Designing a minibinder against a bacterial dephospho-CoA kinase

The target was dephospho-CoA kinase from a Bacteroidales bacterium, with the sequence: MTKILVTGLIASGKSEVCAYLAQLGYPVYDSDRAAKLLYETIPGLKARVEQAIGRPFSEISSIFSDSSAREALEAVVYPLVKADFKRFASDCGGGTVFFESAVAFGKPQFKDEFDKTVLVRAPYESRLGRNPKVLEREAAQKEMPLDEADYIIVNNAGLQELHDQVDRMIKTFEI

The starting binder, a 72-residue design with three helices, had the sequence: MSERERRAERVIRLMKEYFDEILEDYLDEGGTIDEAEAKFLTFILLGGHNHFNLDTEAGVDAFEDYLDELRR

Co-folded model of the target and the binder:
């Protein structure tokens, strides 16, 4: 069983990489899967969330001024997502499974969960031109360090090249 | 009120507006409050603000632009 994290900034092309992996037949655990888990557990989970953040769910947006509450929320919910991913991976047999997330690499609940990490990047020097907002947005985002990735996919030359890079990654990882 | 507090209040307002929009969209299309709440939890934990450095004005500006794109 090989568990691979696919990460990258917003608009990096991470979801297109994962869509291609799914088309090739690899199981991918993504945010839609996590949302289904949370929906299936929300009746009991909501009370646990409220207890952890110390306020009703209707006030949940206030946690953005309360780092303690944010960490408490993460401590309740991330273990559920991690457990669901482990079950998802187990249900897929002995092959390779991918987890799509921009944030899991930086969270303690996901430490040591993945055998390999793939970073998807869309450098601002794309052929679509120079957009000052894209440069500002990239500078304002958090990205994992390049030397911590086991493989880097650069999304700067269109869809076919992106798929070719995924194909090369598959060969490199022997999956 | 400090700059940090003003930025935090701005983020709180943006997130509350986004949650209210999710809730309204789900209810208008026959969905449930539970579905909207699960979607919002997924957003704040696996996506959303975690992508941005909200300790900076530029990060909050970028986050607002991102939310506007989701609304389109």
């Amino acid at each position: 069983m090989t568990k691979i994290l696919v990460t990258g900034l917003i608009a990096s092309g991470k979801s297109e990489v994962c869509a291609y992996l799914a088309q090739l037949g690899y199981p991918v655990y993504d945010s839609d899967r996590a949302a289904k888990l949370l929906y299936e557990t929300i009746p009991g989970l909501k009370a646990r969330v409220e207890q952890a953040i110390g306020r009703p769910f209707s006030e949940i947006s206030s946690i953005f001024s309360d780092s303690s509450a944010r960490e408490a929320l993460e401590a309740v919910v991330y273990p559920l997502v991690k457990a669901d991913f482990k079950r998802f991976a187990s249900d897929c047999g002995g092959g390779t499974v991918f987890f799509e997330s921009a944030v899991a690499f930086g969270k303690p609940q996901f430490k040591d969960e993945f055998d390999k990490t793939v970073l998807v990047r869309a450098p601002y020097e794309s052929r679509l031109g120079r957009n000052p907002k894209v440069l500002e947005r990239e500078a304002a985002q958090k990205e994992m360090p390049l030397d911590e990735a086991d493989y880097i996919i650069v999304n700067n030359a269109g869809l076919q090249e992106l798929h070719d890079q995924v194909d090369r990654m598959i060969k490199t990882f022997e999956i | 009120m400090s700059e940090r507090e003003r930025r935090a209040e701005r983020v709180i307002r943006l997130m509350k507006e986004y949650f209210d929009e999710i809730l309204e969209d789900y209810l208008d299309e026959g969905g449930t409050i539970d579905e909207a709440e699960a979607k919002f939890l997924t957003f704040i934990l696996l996506g959303g603000h975690n992508h941005f450095n909200l300790d900076t004005e530029a990060g909050v500006d970028a986050f607002e632009d991102y939310l506007d794109e989701l609304r389109r």

The site on the target included a helical region bearing Tyr39, Lys46, Ile60, Phe64, Leu73 and Tyr78, with Phe57 in a connecting loop. It extended past Ile10, Ala102 and Val103 to the stretch from Arg137 to Lys142. The binder's first two helices lay against the helical region, while the following loop and third helix covered the rest. All structures and binding outcomes described here were computed, and none was measured in the laboratory. Each round edited the current lead, initially the starting binder, and was compared with it.

Round 1 tested Leu41→Asn, and the variant was predicted to bind far less tightly than the current lead. Leu41, in the binder's second helix, had packed against the target's Phe57 and Leu73. After the edit, the binder could not be placed reliably. Asparagine is shorter and polar, and probably suited these hydrophobic neighbors poorly. The edit was dropped.

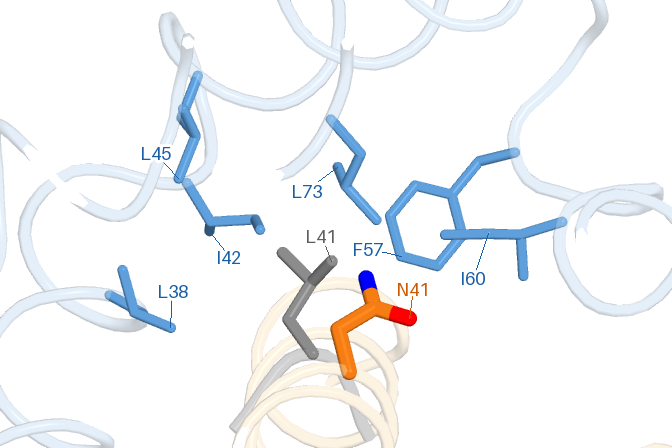
Leu41→Asn laid onto the earlier pose near the target's Phe57, Ile60 and Leu73, with the old side chain gray, the new one orange and target residues blue. These views use one predicted model apiece and draw its polar contacts as dashes; the description keeps to bonds found in a majority of the models.

Round 2 combined Met15→Leu, Leu45→Lys and His51→Asn. Predicted binding was severely impaired, and the set was discarded. Met15, in the first helix, had rested on the target's Phe64, and Leu45, in the second, on its Leu73, Glu74, Val77 and Tyr78. His51, in the loop, had lain against the target's Ile10 and Ala102. No dependable pose emerged. Burying a lysine among mostly hydrophobic groups was a plausible cost, but no single edit could be blamed.

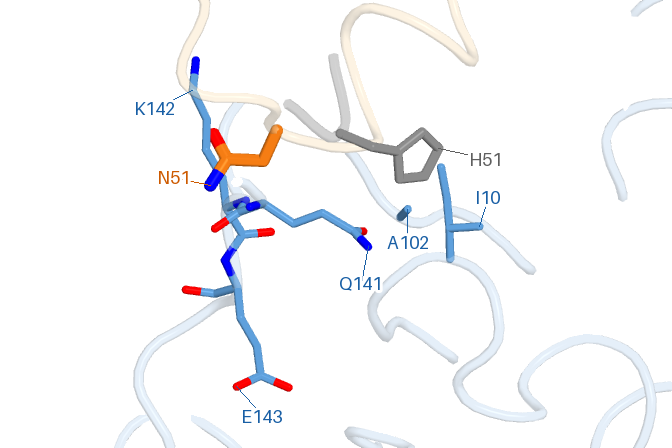
His51→Asn laid onto the earlier pose beside the target's Ile10, Ala102, Gln141 and Lys142.

In round 3, Ile12→Leu, Glu37→Asp and Phe52→Met together seemed to hurt predicted binding greatly. In the first helix, Ile12 had touched the target's Ser61 and Ser62. Glu37, in the second, had formed a salt bridge with the target's Lys46, and the loop's Phe52 had packed on its Ile10 and Gln141. Although each edit kept the general chemistry, the pose became uncertain, suggesting that length or shape mattered somewhere among them. None was kept.

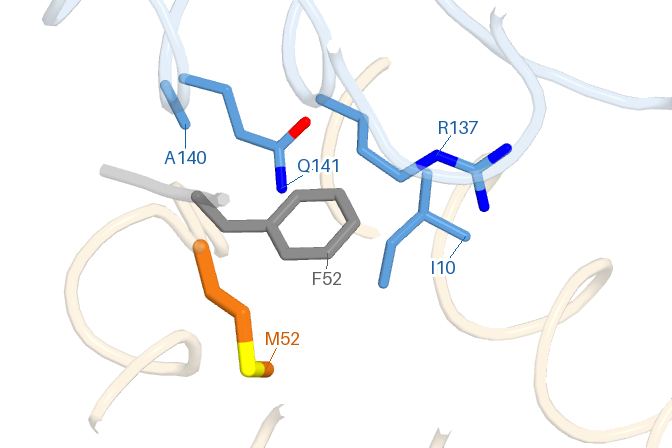
Phe52→Met beside the target's Ile10, Arg137, Ala140 and Gln141.

Round 4 introduced Glu69→Gln, which appeared inconsequential for predicted binding. Glu69, in the third helix, had made a salt bridge with the target's Arg137, whereas the neutral glutamine found no lasting partner. The binder's Ala58 meanwhile settled against the target's Glu136. The bridge was apparently dispensable, as charge pairs exposed to water often are. The current lead stood.

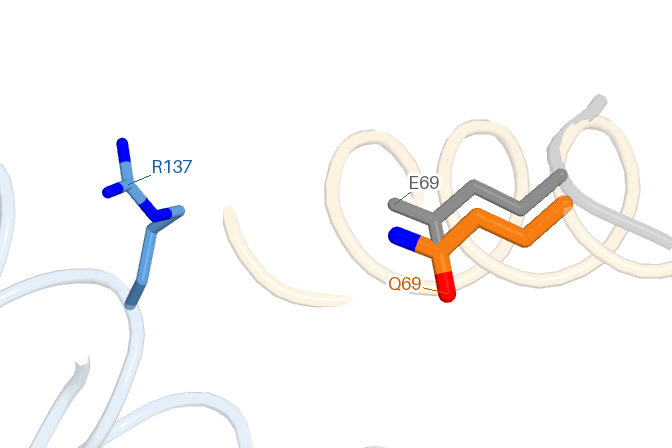
Glu69→Gln near the target's Arg137.

Round 5 brought Ile12→His, His51→Tyr and Asn53→Leu, a variant expected to bind much less tightly. The edits replaced the aliphatic group facing the target's Ser61 and Ser62, enlarged the ring beside its Ile10 and Ala102, and changed the loop residue whose backbone bonded to its Ala140. Crowding around the loop was one possibility, but without a trustworthy pose the cause stayed open. The set was rejected.

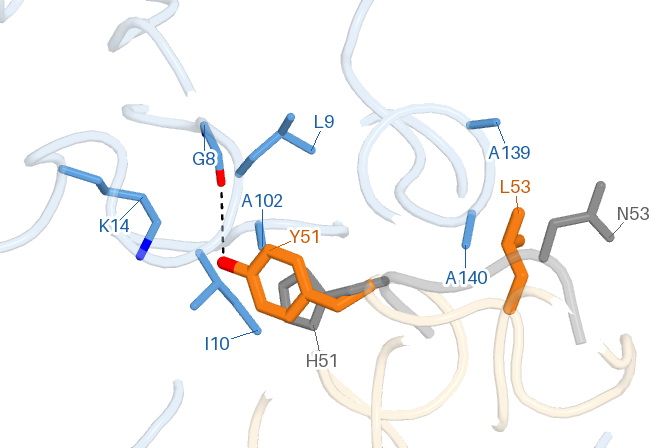
His51→Tyr and Asn53→Leu near the target's Ile10, Ala102 and Ala140.

With Ala58→Lys in round 6, predicted binding was essentially unchanged. Ala58, in the third helix, had only grazed the target's Glu136 and Ala140, and lysine merely brushed Ala140 without forming a salt bridge. Elsewhere, the binder's Phe52 gained contact with the target's Arg137, while its Asn50 lost a hydrogen bond to the target's Lys107. Position 58 seemed too peripheral to matter much, and alanine stayed.

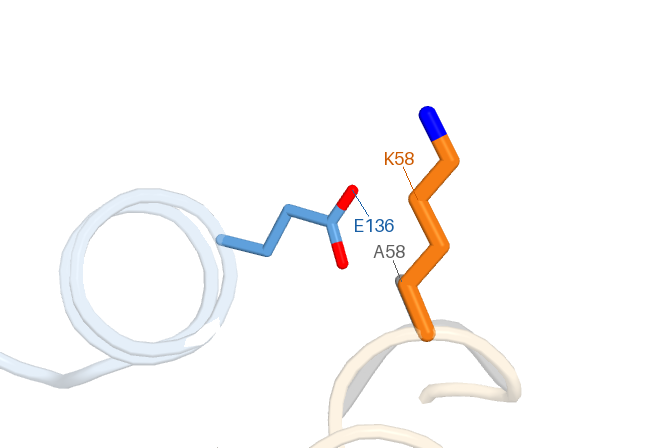
Ala58→Lys near the target's Glu136.

In round 7, Glu35→Val seemed very damaging to predicted binding and was not adopted. Glu35, in the second helix, had packed against the target's Tyr39, and the variant had no convincing placement. That modest contact did not explain so large an effect, although the lost negative charge may have played a part.

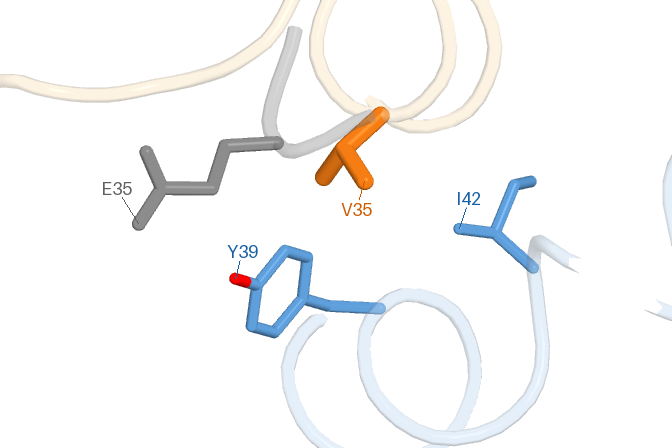
Glu35→Val laid onto the earlier pose beside the target's Tyr39 and Ile42.

Round 8 joined Asp34→Ile, Glu35→Arg and Glu37→Leu, which together appeared strongly unfavorable to predicted binding. These edits removed three acidic side chains from the second helix. The new Ile34 and Arg35 still touched the target's Tyr39, but Leu37 could only pack against its Lys46, without a salt bridge. The binder's Leu41 and Ile44 also lost the target's Phe57 and Ile60, respectively. A new salt bridge from the binder's Lys39 to the target's Asp32 evidently did not compensate, and the set was abandoned.

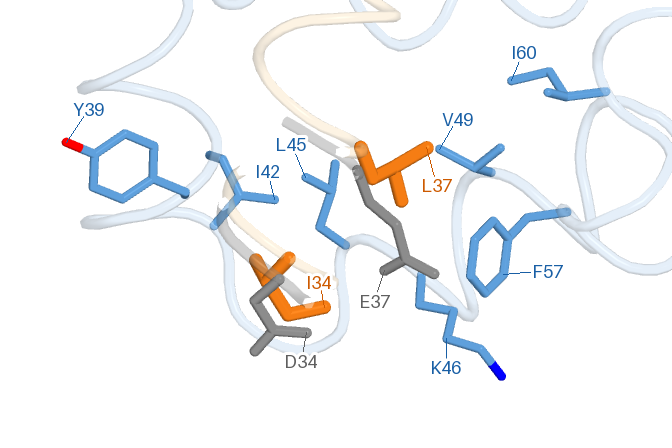
Glu37→Leu and Asp34→Ile among the target's Tyr39, Ile42, Lys46 and Phe57.

Round 9 combined His49→Gly, Leu54→Phe and Leu70→Gln, and the variant was predicted to bind far more tightly than the current lead. In the binder's loop, His49 had packed on the target's Phe64, while Leu54 had made no persistent contact. Afterward, Gly49 hardly reached Phe64 and the new Phe54 packed against it instead. Removing the histidine may have made room for a better pairing of aromatic rings, or let the loop bend more freely. The binder's Leu46 also gained contact with the target's Tyr78, and its Asn50 hydrogen-bonded to Tyr78 in place of Lys107. Position 70, in the third helix, had no steady partner either way. The contributions could not be separated, and all three edits entered the current lead.

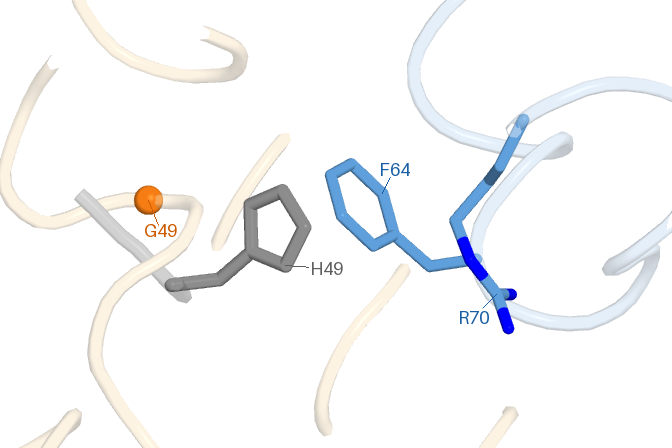
His49→Gly near the target's Phe64 and Arg70.

In round 10, Lys39→Arg, Thr42→Val and Asn50→Arg left predicted binding heavily impaired. In the second helix, Arg39 gained a salt bridge with the target's Asp32, and Val42 kept threonine's packing on its Ser31 and Ala35. In the loop, however, Arg50 gave up the hydrogen bond to the target's Tyr78 and sat near its positively charged Arg70 and Lys107. Repulsion was a likely contributor, though not an isolated one. The current lead was retained.

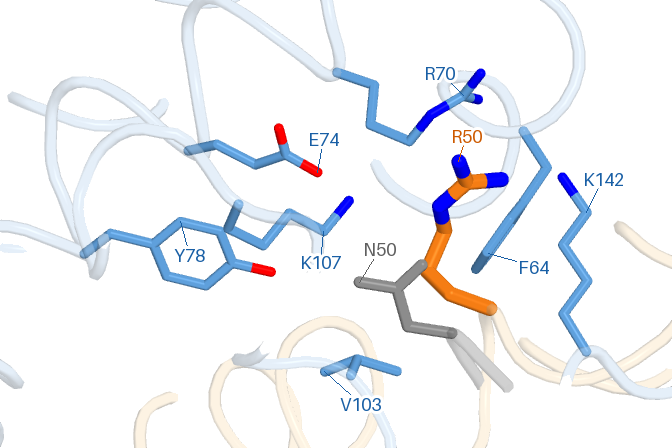
Asn50→Arg among the target's Arg70, Glu74, Tyr78 and Lys107.

Round 11 tried Glu35→Gln, Asn50→Arg and His51→Gly, which seemed to hurt predicted binding badly. Gln35 kept the contact with the target's Tyr39. Arg50 found a salt bridge with the target's Glu74 but again lay close to its Arg70 and Lys107. His51 had nestled among the target's Leu9, Ile10 and Ala102 and hydrogen-bonded to its Gln141 and Lys142, whereas glycine scarcely touched the surface. Both the emptied space and the like charges could have been costly. These edits were also set aside.

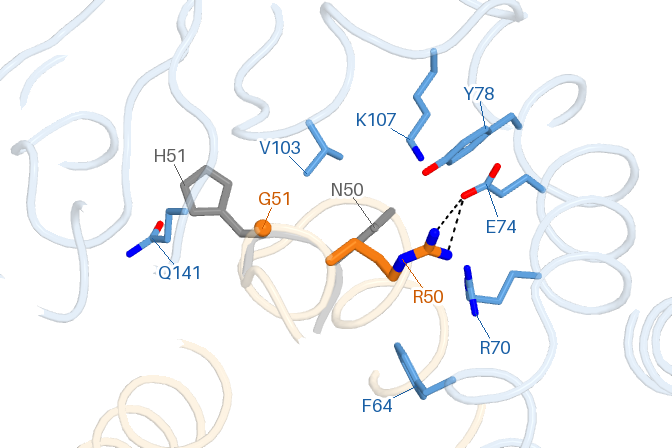
His51→Gly and Asn50→Arg near the target's Arg70, Glu74, Lys107 and Gln141.

Round 12 made the single edit Leu46→Met, which appeared favorable to predicted binding. Leu46, in the second helix, had touched the target's Tyr78 and Val81. Methionine kept Tyr78 and exchanged Val81 for Ser31, Asp32 and Val103, probably because its longer, unbranched chain could reach across this part of the site. Contacts along the helix also rearranged: the binder's Glu37 gained a hydrogen bond to the target's Tyr39, while its Glu35 lost contact with that ring. The variant became the current lead.

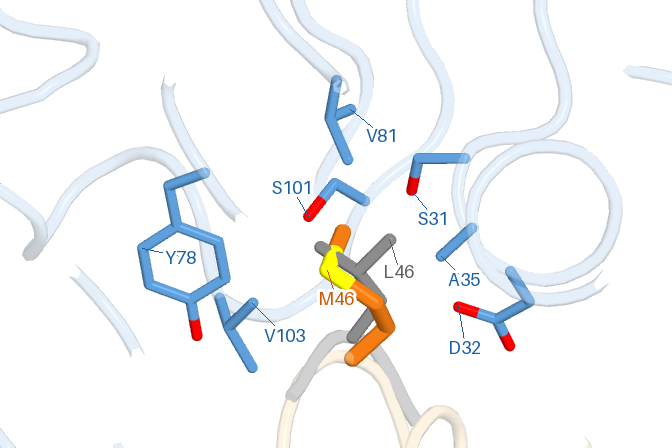
Leu46→Met among the target's Ser31, Asp32, Tyr78, Val81 and Val103.

Round 13 combined Glu35→Tyr, Glu37→Leu and Glu69→Arg, and the variant was expected to bind much less tightly. Tyr35 packed on the target's Ala35 and Tyr39, but Leu37 forfeited both the hydrogen bond to Tyr39 and the salt bridge to the target's Lys46. Arg69 lost the pairing with the target's Arg137 and touched its Ala11 instead. The pose shifted, and the binder's Ala8 and Ile12 left the target's Ser65. As in round 8, added packing apparently could not replace the acidic groups, and the edits were dropped.

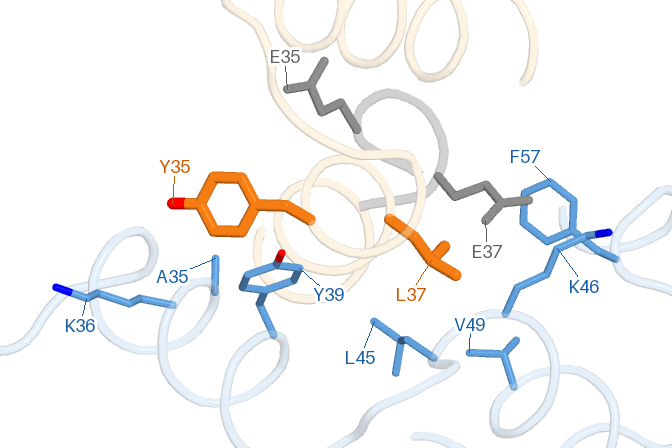
Glu37→Leu and Glu35→Tyr near the target's Ala35, Tyr39, Lys46 and Phe57.

With Ile44→Ala in round 14, predicted binding was impaired. Ile44, in the second helix, had packed on the target's Ile60 and Phe64, but alanine reached only Phe64. The binder's Glu37 also lost its hydrogen bond to the target's Tyr39. The smaller side chain probably left a gap in the hydrophobic interface, so isoleucine was kept.

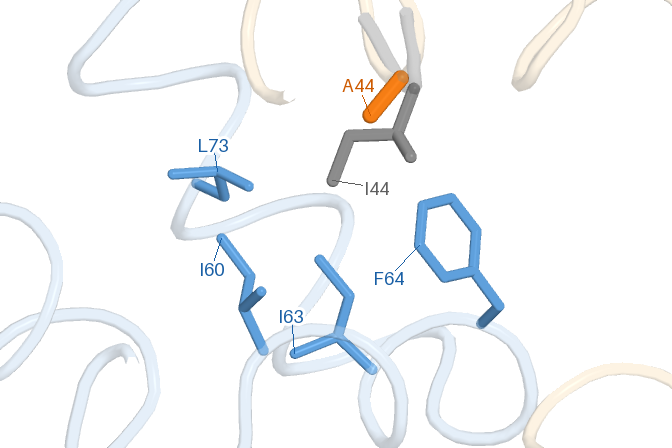
Ile44→Ala beside the target's Ile60, Ile63, Phe64 and Leu73.

In round 15, Met15→Val, Glu37→Arg and Leu41→Gln seemed to hurt predicted binding severely and were not retained. The edits shortened the side chain on the target's Ser61 and Phe64, reversed the charge facing its Lys46, and put a polar amide where leucine had met its Tyr39, Phe57 and Leu73. No reliable pose was obtained. The result agreed with round 1 on polarity at position 41, though any of the edits could have contributed.

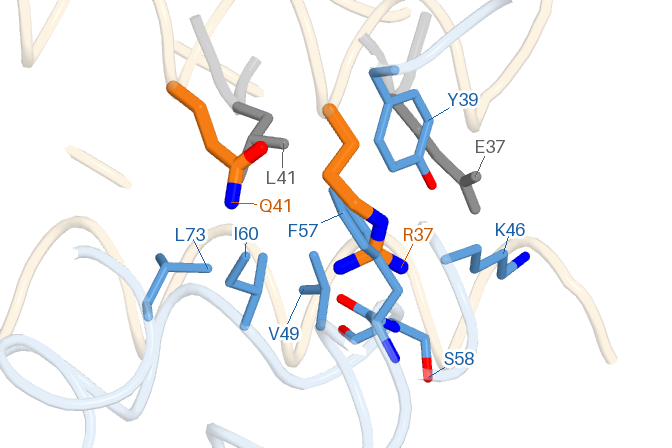
Leu41→Gln and Glu37→Arg laid onto the earlier pose near the target's Tyr39, Lys46, Phe57 and Leu73.

Round 16 introduced Asp65→Trp, which appeared unfavorable to predicted binding. Asp65, in the third helix, had only skimmed the target's Arg137. Tryptophan packed on the target's Asn131, but in the first helix Ala8 and Ile12 lost contact with the target's Ser65, and Ile12 with its Phe64 as well. The bulky ring may have tilted the binder, or the acid may have suited its basic surroundings better. Aspartate stayed.

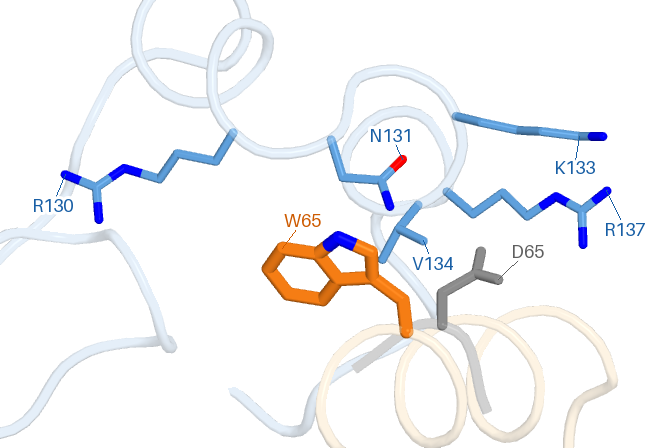
Asp65→Trp near the target's Asn131, Lys133 and Arg137.

The best design was therefore the round 12 variant, carrying Leu46→Met, His49→Gly, Leu54→Phe and Leu70→Gln. It had a confidently modelled interface and was predicted to bind far more tightly than the starting binder. Its sequence was: MSERERRAERVIRLMKEYFDEILEDYLDEGGTIDEAEAKFLTFILMGGGNHFNFDTEAGVDAFEDYLDEQRR

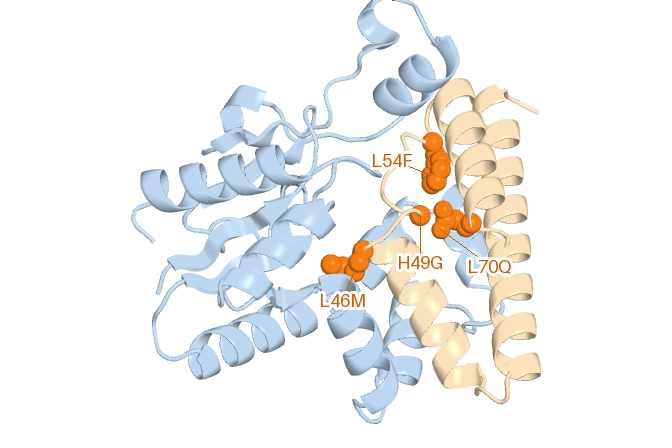
The final complex, with the target pale blue, the binder pale orange and the side chains that differ from the start shown as orange spheres.

The predictions favored a binder that covered the target's Phe57, Ile60, Phe64, Leu73 and Tyr78 with well-fitted hydrophobic side chains. Single edits supported leucine at binder position 41, isoleucine at 44 and methionine at 46. Met15 and Leu45 lay on the same surface, and Phe54 joined them alongside Gly49, though these were tested only in combination.

Around that center, the predictions favored glutamate at binder position 37, facing the target's Lys46 and Tyr39, and at 35, for less evident reasons. In the loop, grouped edits pointed to a neutral hydrogen-bonding residue at 50 and to His51 and Phe52 against the target's Ile10. Positions 58 and 69 tolerated lysine and glutamine, respectively. The changes to avoid were polar or undersized residues in the hydrophobic center, loss of the second helix's glutamates, a bulky ring at 65 and, probably, positive charge near the target's Arg70 and Lys107.